Nanobody substitutions against a Bacillaceae Mov34/MPN/PAD-1 family protein

The starting design is a nanobody that sets CDR1 and CDR2 against a helix of the target, a Mov34/MPN/PAD-1 family protein from Bacillaceae, while CDR3 follows the preceding loop and reaches a hydrophobic patch. All structures and outcomes here are computed, not measured in the lab.

Target: MSDKDIIIPQSIYSELIEKNRDLLPFEGCGILSGSNRYVKTAWYLDNELRSPNRFFVNKQIVEDTVMKIQEKQEDILAVYHTHPNTSAIPSSLDLKNHIDNEIDMVIISFKYKEPILKWYSIHGVKYAERLFLIDKL

Starting nanobody: QVQLQESGGGLVQPGGSLRLSCAASGSISSFVLTGWYRQAPGKQRELVAAILSSGKTFYADSVKGRFTISRDNAKNTVYLQMNSLKPEDTAVYYCTALSNEGLLFYWGQGTQVTVSS

Computed backbone of the complex, before any changes:
Amino acid sequence: MSDKDIIIPQSIYSELIEKNRDLLPFEGCGILSGSNRYVKTAWYLDNELRSPNRFFVNKQIVEDTVMKIQEKQEDILAVYHTHPNTSAIPSSLDLKNHIDNEIDMVIISFKYKEPILKWYSIHGVKYAERLFLIDKL
Amino acid sequence: QVQLQESGGGLVQPGGSLRLSCAASGSISSFVLTGWYRQAPGKQRELVAAILSSGKTFYADSVKGRFTISRDNAKNTVYLQMNSLKPEDTAVYYCTALSNEGLLFYWGQGTQVTVSS
Repeated sequence: MSDKDIIIPQSIYSELIEKNRDLLPFEGCGILSGSNRYVKTAWYLDNELRSPNRFFVNKQIVEDTVMKIQEKQEDILAVYHTHPNTSAIPSSLDLKNHIDNEIDMVIISFKYKEPILKWYSIHGVKYAERLFLIDKL
Repeated sequence: QVQLQESGGGLVQPGGSLRLSCAASGSISSFVLTGWYRQAPGKQRELVAAILSSGKTFYADSVKGRFTISRDNAKNTVYLQMNSLKPEDTAVYYCTALSNEGLLFYWGQGTQVTVSS
């Protein structure tokens, strides 16, 4: 990721919140793609596991999604998942399995009445929050 | 935990060839995607080539016709054959794999490719 701020269009930000709210009490997951740290597309994937710290998506669905991202000439910017009942903080298991991950992690928490979205870079067993701006178009 | 180890980098003259290898500690057929990214000094990491579990391949426009990605499932190894190398291909090349379990990307430590006279 470069030294520029992450930019999320208002429509995508709102859709992320509402589509994943509709999945409660189940965890949602998916991919954010775009270019130059600008989110262009959100991909909502069906998580087949009920686990607080693991996600399983049908392999063919992930393959089809990656193909569509490539056809749009976009890059994978982040993988997101939701925390229906916990804060928007990466779990220790999430960090234990990351060493030098160039793909960012996004967590959307529904713990409180107001949902919280956080964008993280992962550096080995450490993480750092990235600031993002919402683009009203 | 999956580990990826690259090899085959080095110094080569323009017009030459190299073959990169990426050995995986687990079965490469279990990943949705395996592939290669590269990063030149001061630049962002960019996709070079990828092969999907289905066998379908993708290439960056800058390498189409010169580079070929392939895999050997029995050896748990992905290869990048790089022909007609140019100075612009100079970079650290990273192997990557995408798992559909947790939507996790795994990365190797990289191997240096230098194309110069």

Numbering is sequential along each chain, not by an antibody scheme. On the target, the helix includes Lys59 to Gln70 and the loop Arg54 to Asn58. Each variant is made from, and compared with, the best design so far, and substitutions always name binder residues.

The first variant is Asn100Gly in CDR3. Asn100 touches target Lys59 and Val62 and hydrogen-bonds to the backbone of Val57 through both its main chain and its side chain. The variant scores far below the start, and the model cannot place it reliably. Glycine removes the side-chain bond and probably loosens the loop.

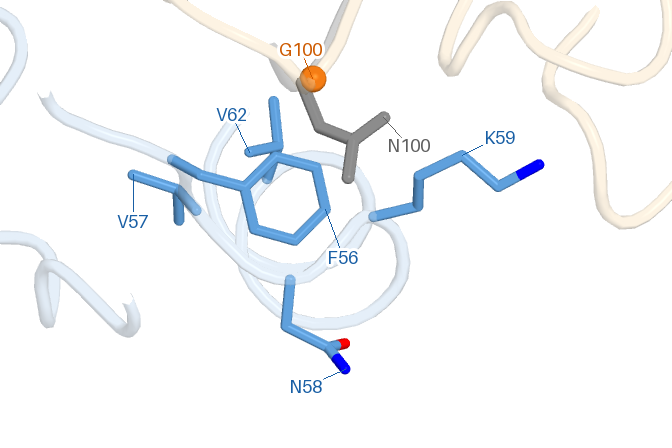
Asn100Gly beside target Val57, Lys59 and Val62, with the old side chain gray, the new one orange and target residues blue. Only one of the repeated predictions is pictured each time, with dashes for its possible hydrogen bonds; the text goes by what most predictions agree on, which may be fewer bonds.

Leu52Phe changes a CDR2 residue lying against Glu63 and Met67 of the target helix. It outperforms the start in silico and is carried forward. The ring keeps those contacts and reaches Val66. Covering more hydrophobic surface seems to outweigh the loss of some hydrogen bonding from binder Ser53 and Ser54 to Glu63.

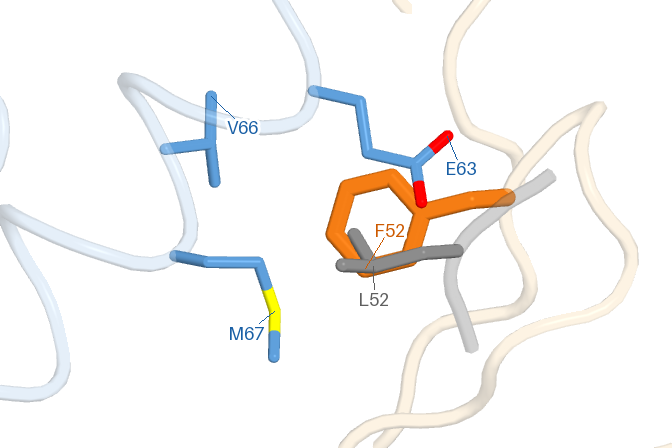
Leu52Phe with target Glu63, Val66 and Met67.

Next, Phe52Ile, Ser53Gly and Leu103Met come together. Phe52 covers the helix, Ser53 grazes target Lys59 and Glu63, and Leu103 in CDR3 sits among target Gly30, Leu45, Phe55, Val62 and Val79. The result is a large predicted loss, with no dependable placement. Both hydrophobic contacts may suffer, but the effects cannot be separated.

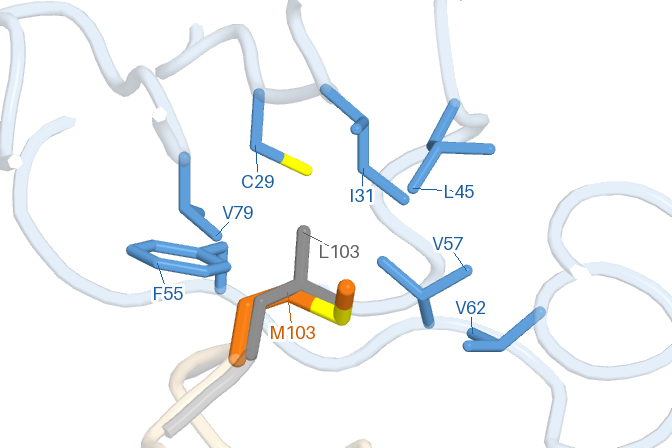
Leu103Met with target Leu45, Phe55, Val62 and Val79.

Glu101Asp shortens a CDR3 residue that forms a salt bridge with target Arg54 and rests on target Phe56. This is a predicted gain, and it is kept. Aspartate preserves both contacts, and binder Ser53 regains its bond to Glu63. The shorter side chain may hold the same charge pair with less flexibility.

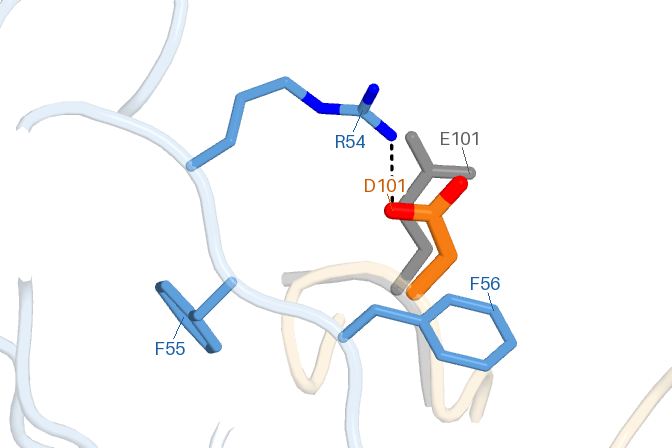
Glu101Asp with target Arg54, Phe55 and Phe56.

Leu98Ile, Asn100Gly and Tyr106Asn all alter CDR3, where the original residues meet target Val62, Val57 and Asn97, respectively. The variant ranks far worse. Ile98 adds contact with target Glu63 and Asn106 shifts to target Ile99, while Gly100 keeps only the main-chain bond. The salt bridge to Arg54 and binder Gly102's backbone bond to target Phe55 disappear, suggesting that CDR3 fits the target loop less closely.

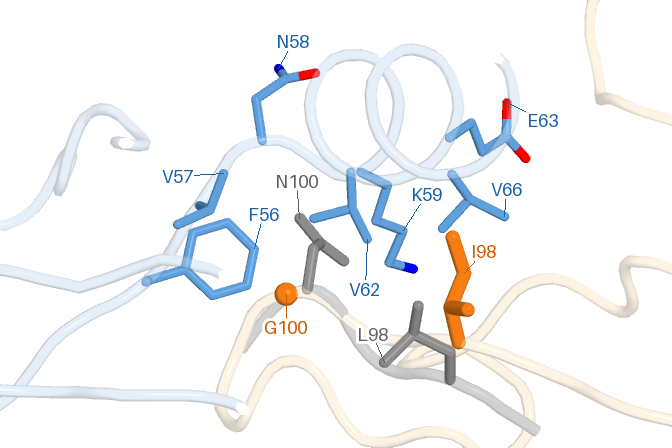
Asn100Gly and Leu98Ile with target Val57, Val62 and Glu63.

Phe52Lys, Ser54Asn and Asn100Glu replace the ring on the helix, a hydrogen-bond partner of target Glu63 and the side chain bonded to Val57. By the model, this variant is far less likely to bind, and its position is uncertain. Charges at the helix's hydrophobic face and beside the loop backbone could both contribute.

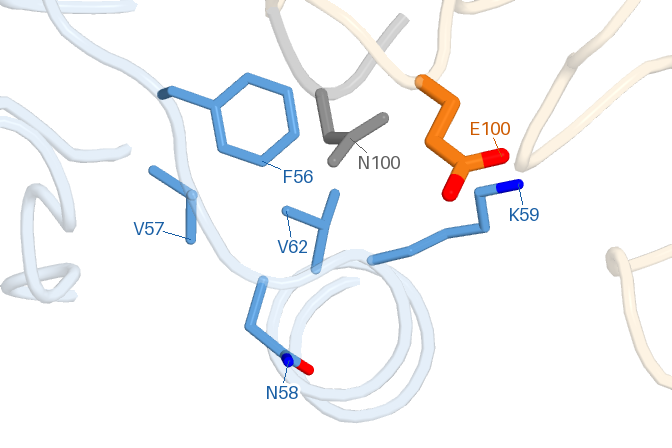
Asn100Glu, overlaid on the earlier design's pose, with target Phe56, Val57 and Lys59.

Asn100Leu swaps the amide bonded to target Val57 for a hydrocarbon of similar size. It underperforms badly in silico, and no reliable complex emerges. Leucine's side chain cannot hydrogen-bond, so bulk alone appears insufficient here.

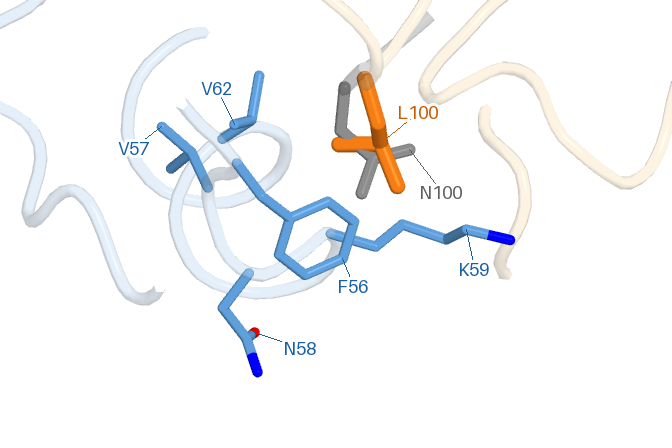
Asn100Leu with target Phe56, Val57 and Lys59.

Ser54Asn, on its own, enlarges the CDR2 residue bonded to target Glu63. It scores far below the best design so far. Asparagine still makes that bond, but binder Ser30 loses its bond to Lys59, and Leu98 and Leu103 lose contact with Val62 and Val57, respectively. A shift in seating is possible, though the local contacts do not explain so large a drop.

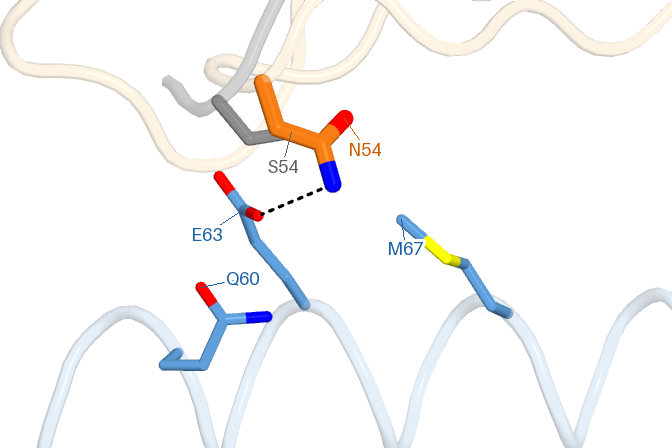
Ser54Asn with target Gln60, Glu63 and Met67.

Asn100Ile puts a branched side chain where asparagine touches target Phe56 and Lys59 and bonds to Val57. The predicted loss is large, and the model settles on no clear arrangement. Like leucine, isoleucine offers the target backbone no polar partner, which probably matters.

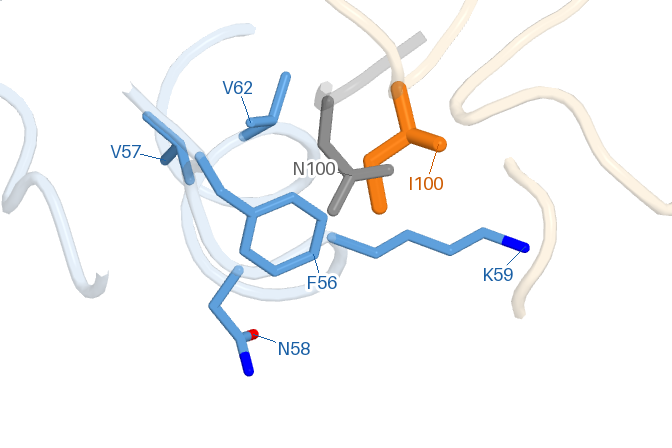
Asn100Ile with target Phe56, Val57 and Lys59.

Phe52Trp enlarges the ring lying on target Glu63, Val66 and Met67. It ranks far worse. Tryptophan touches the same residues, while the binder's framework Trp107 loses its hydrogen bond and packing with target Asn101. The extra bulk may tilt the nanobody without covering anything new.

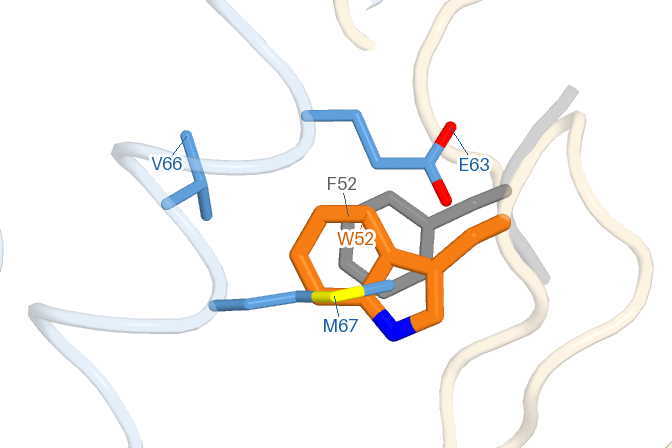
Phe52Trp with target Glu63, Val66 and Met67.

Phe52Pro, Ser53Ile and Phe105Asn change the helix contact, a hydrogen bond to target Glu63 and a CDR3 ring nestled against target Ile76, Val79 and Ile103. The variant scores far lower and cannot be positioned with confidence. Losing both aromatic contacts is a plausible cause, and proline may also distort CDR2.

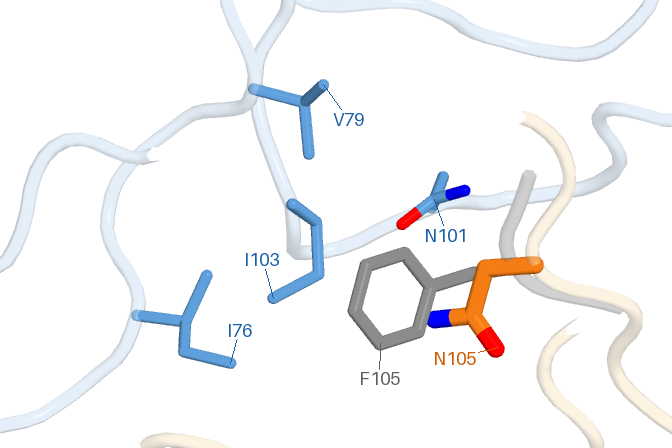
Phe105Asn, overlaid on the earlier design's pose, with target Ile76, Val79 and Ile103.

Asn100Glu, now alone, puts a longer, acidic side chain in place of the amide bonded to target Val57. It is far less likely to bind, by the model. Glutamate touches target Phe56, Val57, Lys59 and Val62, but the hydrogen bonds to Val57 vanish, as does binder Gly102's bond to Phe55. Contact alone apparently cannot replace this backbone pairing.

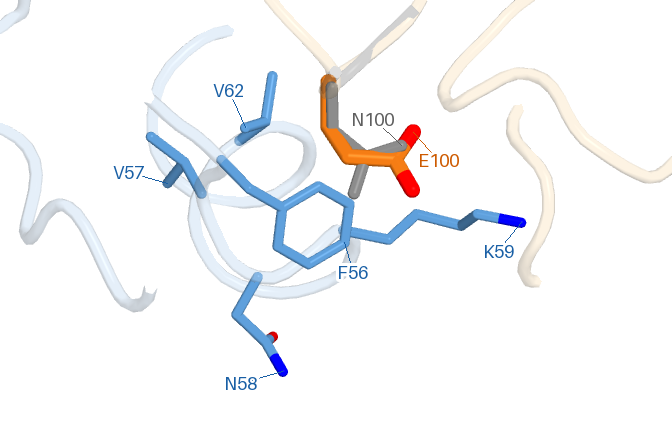
Asn100Glu with target Phe56, Val57, Lys59 and Val62.

Ser29Thr, Lys56Arg and Leu104Ile span the CDRs. Ser29 makes a backbone hydrogen bond with target Lys59, Lys56 leans on Met67, and Leu104 brushes Asn97 and His98. The variant outperforms the best design so far in silico, and all three substitutions are kept. Thr29 retains the bond, Ile104 settles against Asn97, and Arg56 adds salt bridges to target Glu63 and Asp64. Binder Phe105 also gains a backbone bond to target Asn101. Arginine's broad charged group suits the acidic helix, but its share of the gain is not isolated.

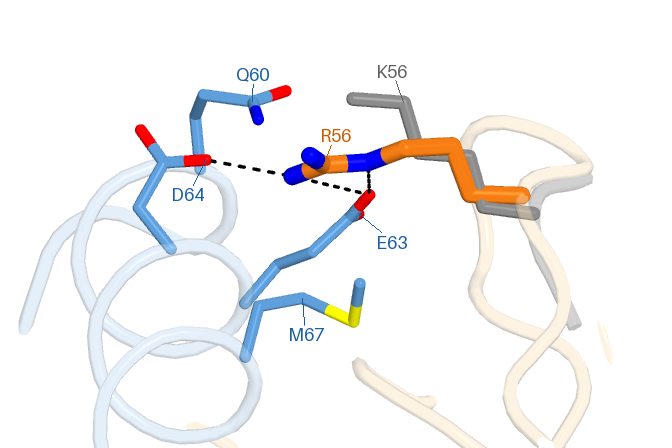
Lys56Arg with target Glu63, Asp64 and Met67.

Val32Asp, Ser54Lys and Asp101Met come next. Val32 in CDR1 rests on target Lys59, Val62 and Glu63, Ser54 bonds to Glu63, and Asp101 pairs with Arg54. They bring a large predicted loss and no trustworthy pose. Placing an acid beside Glu63 and removing the partner of Arg54 may both hurt.

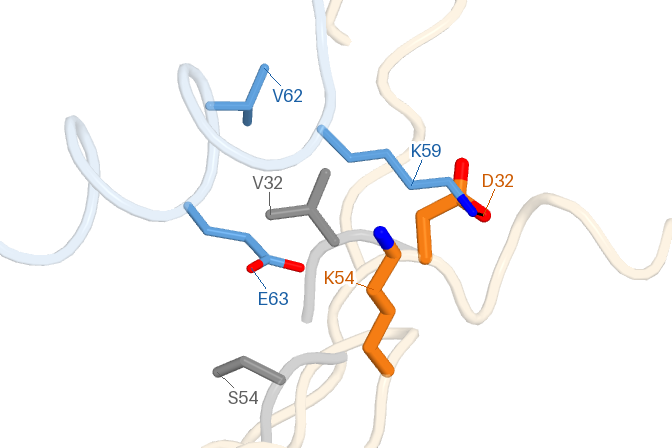
Val32Asp and Ser54Lys with target Lys59, Val62 and Glu63.

Phe52Ile, this time alone, removes the ring spanning target Glu63, Val66 and Met67. It ranks far worse. Isoleucine no longer reaches Val66, and binder Leu33 and Leu47 lose contact with Val66 and Gln70, respectively. As with leucine, the smaller side chain seems to leave the helix poorly covered.

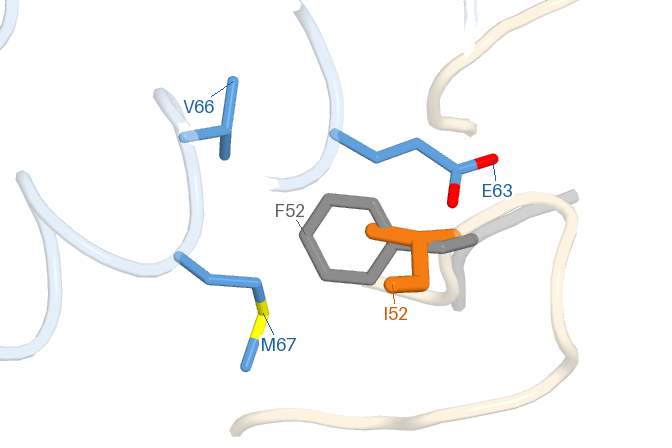
Phe52Ile with target Glu63, Val66 and Met67.

Ser53Thr, Asn100Asp and Phe105Val alter a light contact with target Lys59 and Glu63, the bond to Val57, and the ring against target Ile76 and Ile103. The variant underperforms heavily in silico, with no reliable placement. Aspartate's side chain cannot donate a hydrogen bond and valine fills less space, so either could contribute.

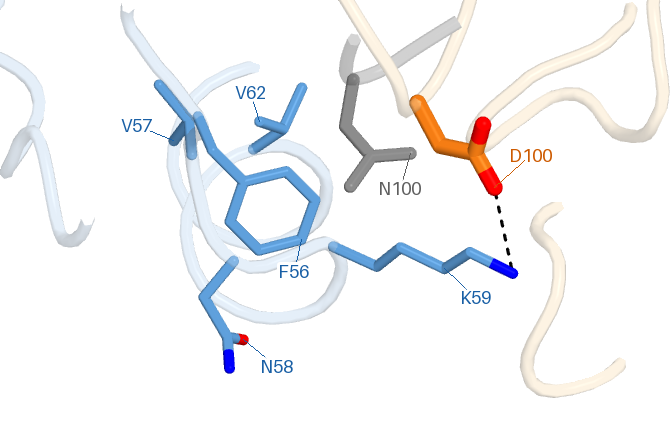
Asn100Asp with target Phe56, Val57 and Lys59.

Thr57Phe changes a CDR2 residue that has no consistent contact with the target. It scores about level with the best design so far and is not kept. Phenylalanine finds no steady contact either, which probably explains the small effect.

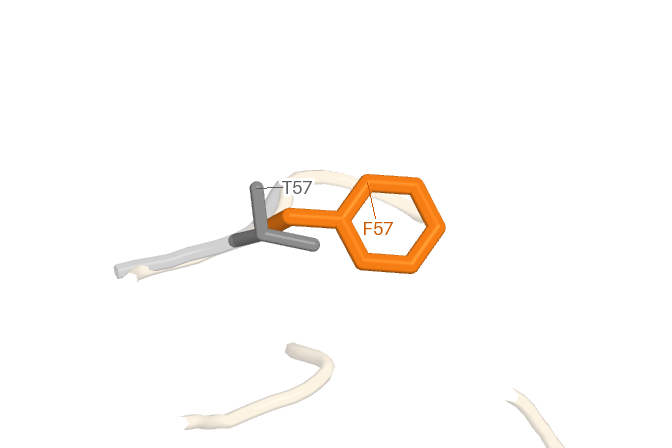
Thr57Phe, with no target residue close enough to be drawn.

The best design overall carries Ser29Thr, Leu52Phe, Lys56Arg, Glu101Asp and Leu104Ile. It ranks far better than the start, and its interface is predicted with confidence.

Final nanobody: QVQLQESGGGLVQPGGSLRLSCAASGSITSFVLTGWYRQAPGKQRELVAAIFSSGRTFYADSVKGRFTISRDNAKNTVYLQMNSLKPEDTAVYYCTALSNDGLIFYWGQGTQVTVSS

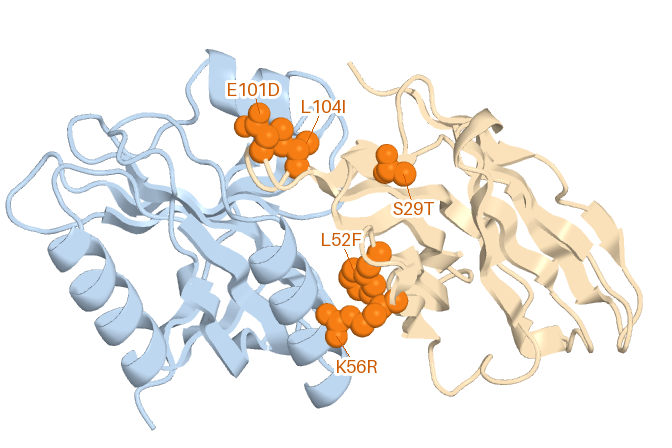
The final complex, with the target pale blue, the binder pale orange and side chains that differ from the start as orange spheres.

Along the target loop, the predictions favor a CDR3 that pairs with the backbone of Phe55 and Val57. That means asparagine at binder position 100, where glycine, leucine, isoleucine and glutamate each bring large predicted losses, then a short acid at 101 facing target Arg54. Binder Leu103 and Phe105 fill the hydrophobic patch around target Leu45, Ile76, Val79 and Ile103, and seem worth keeping, although they are only changed in combinations.

On the helix, the predictions favor phenylalanine at binder position 52 over target Val66 and Met67, in preference to smaller aliphatic side chains or the bulkier tryptophan. They also favor serine over asparagine at 54 and, less certainly, arginine at 56 facing target Glu63 and Asp64. The changes to avoid are those that break the backbone pairing, uncover the hydrophobic surfaces or crowd CDR2 against the helix.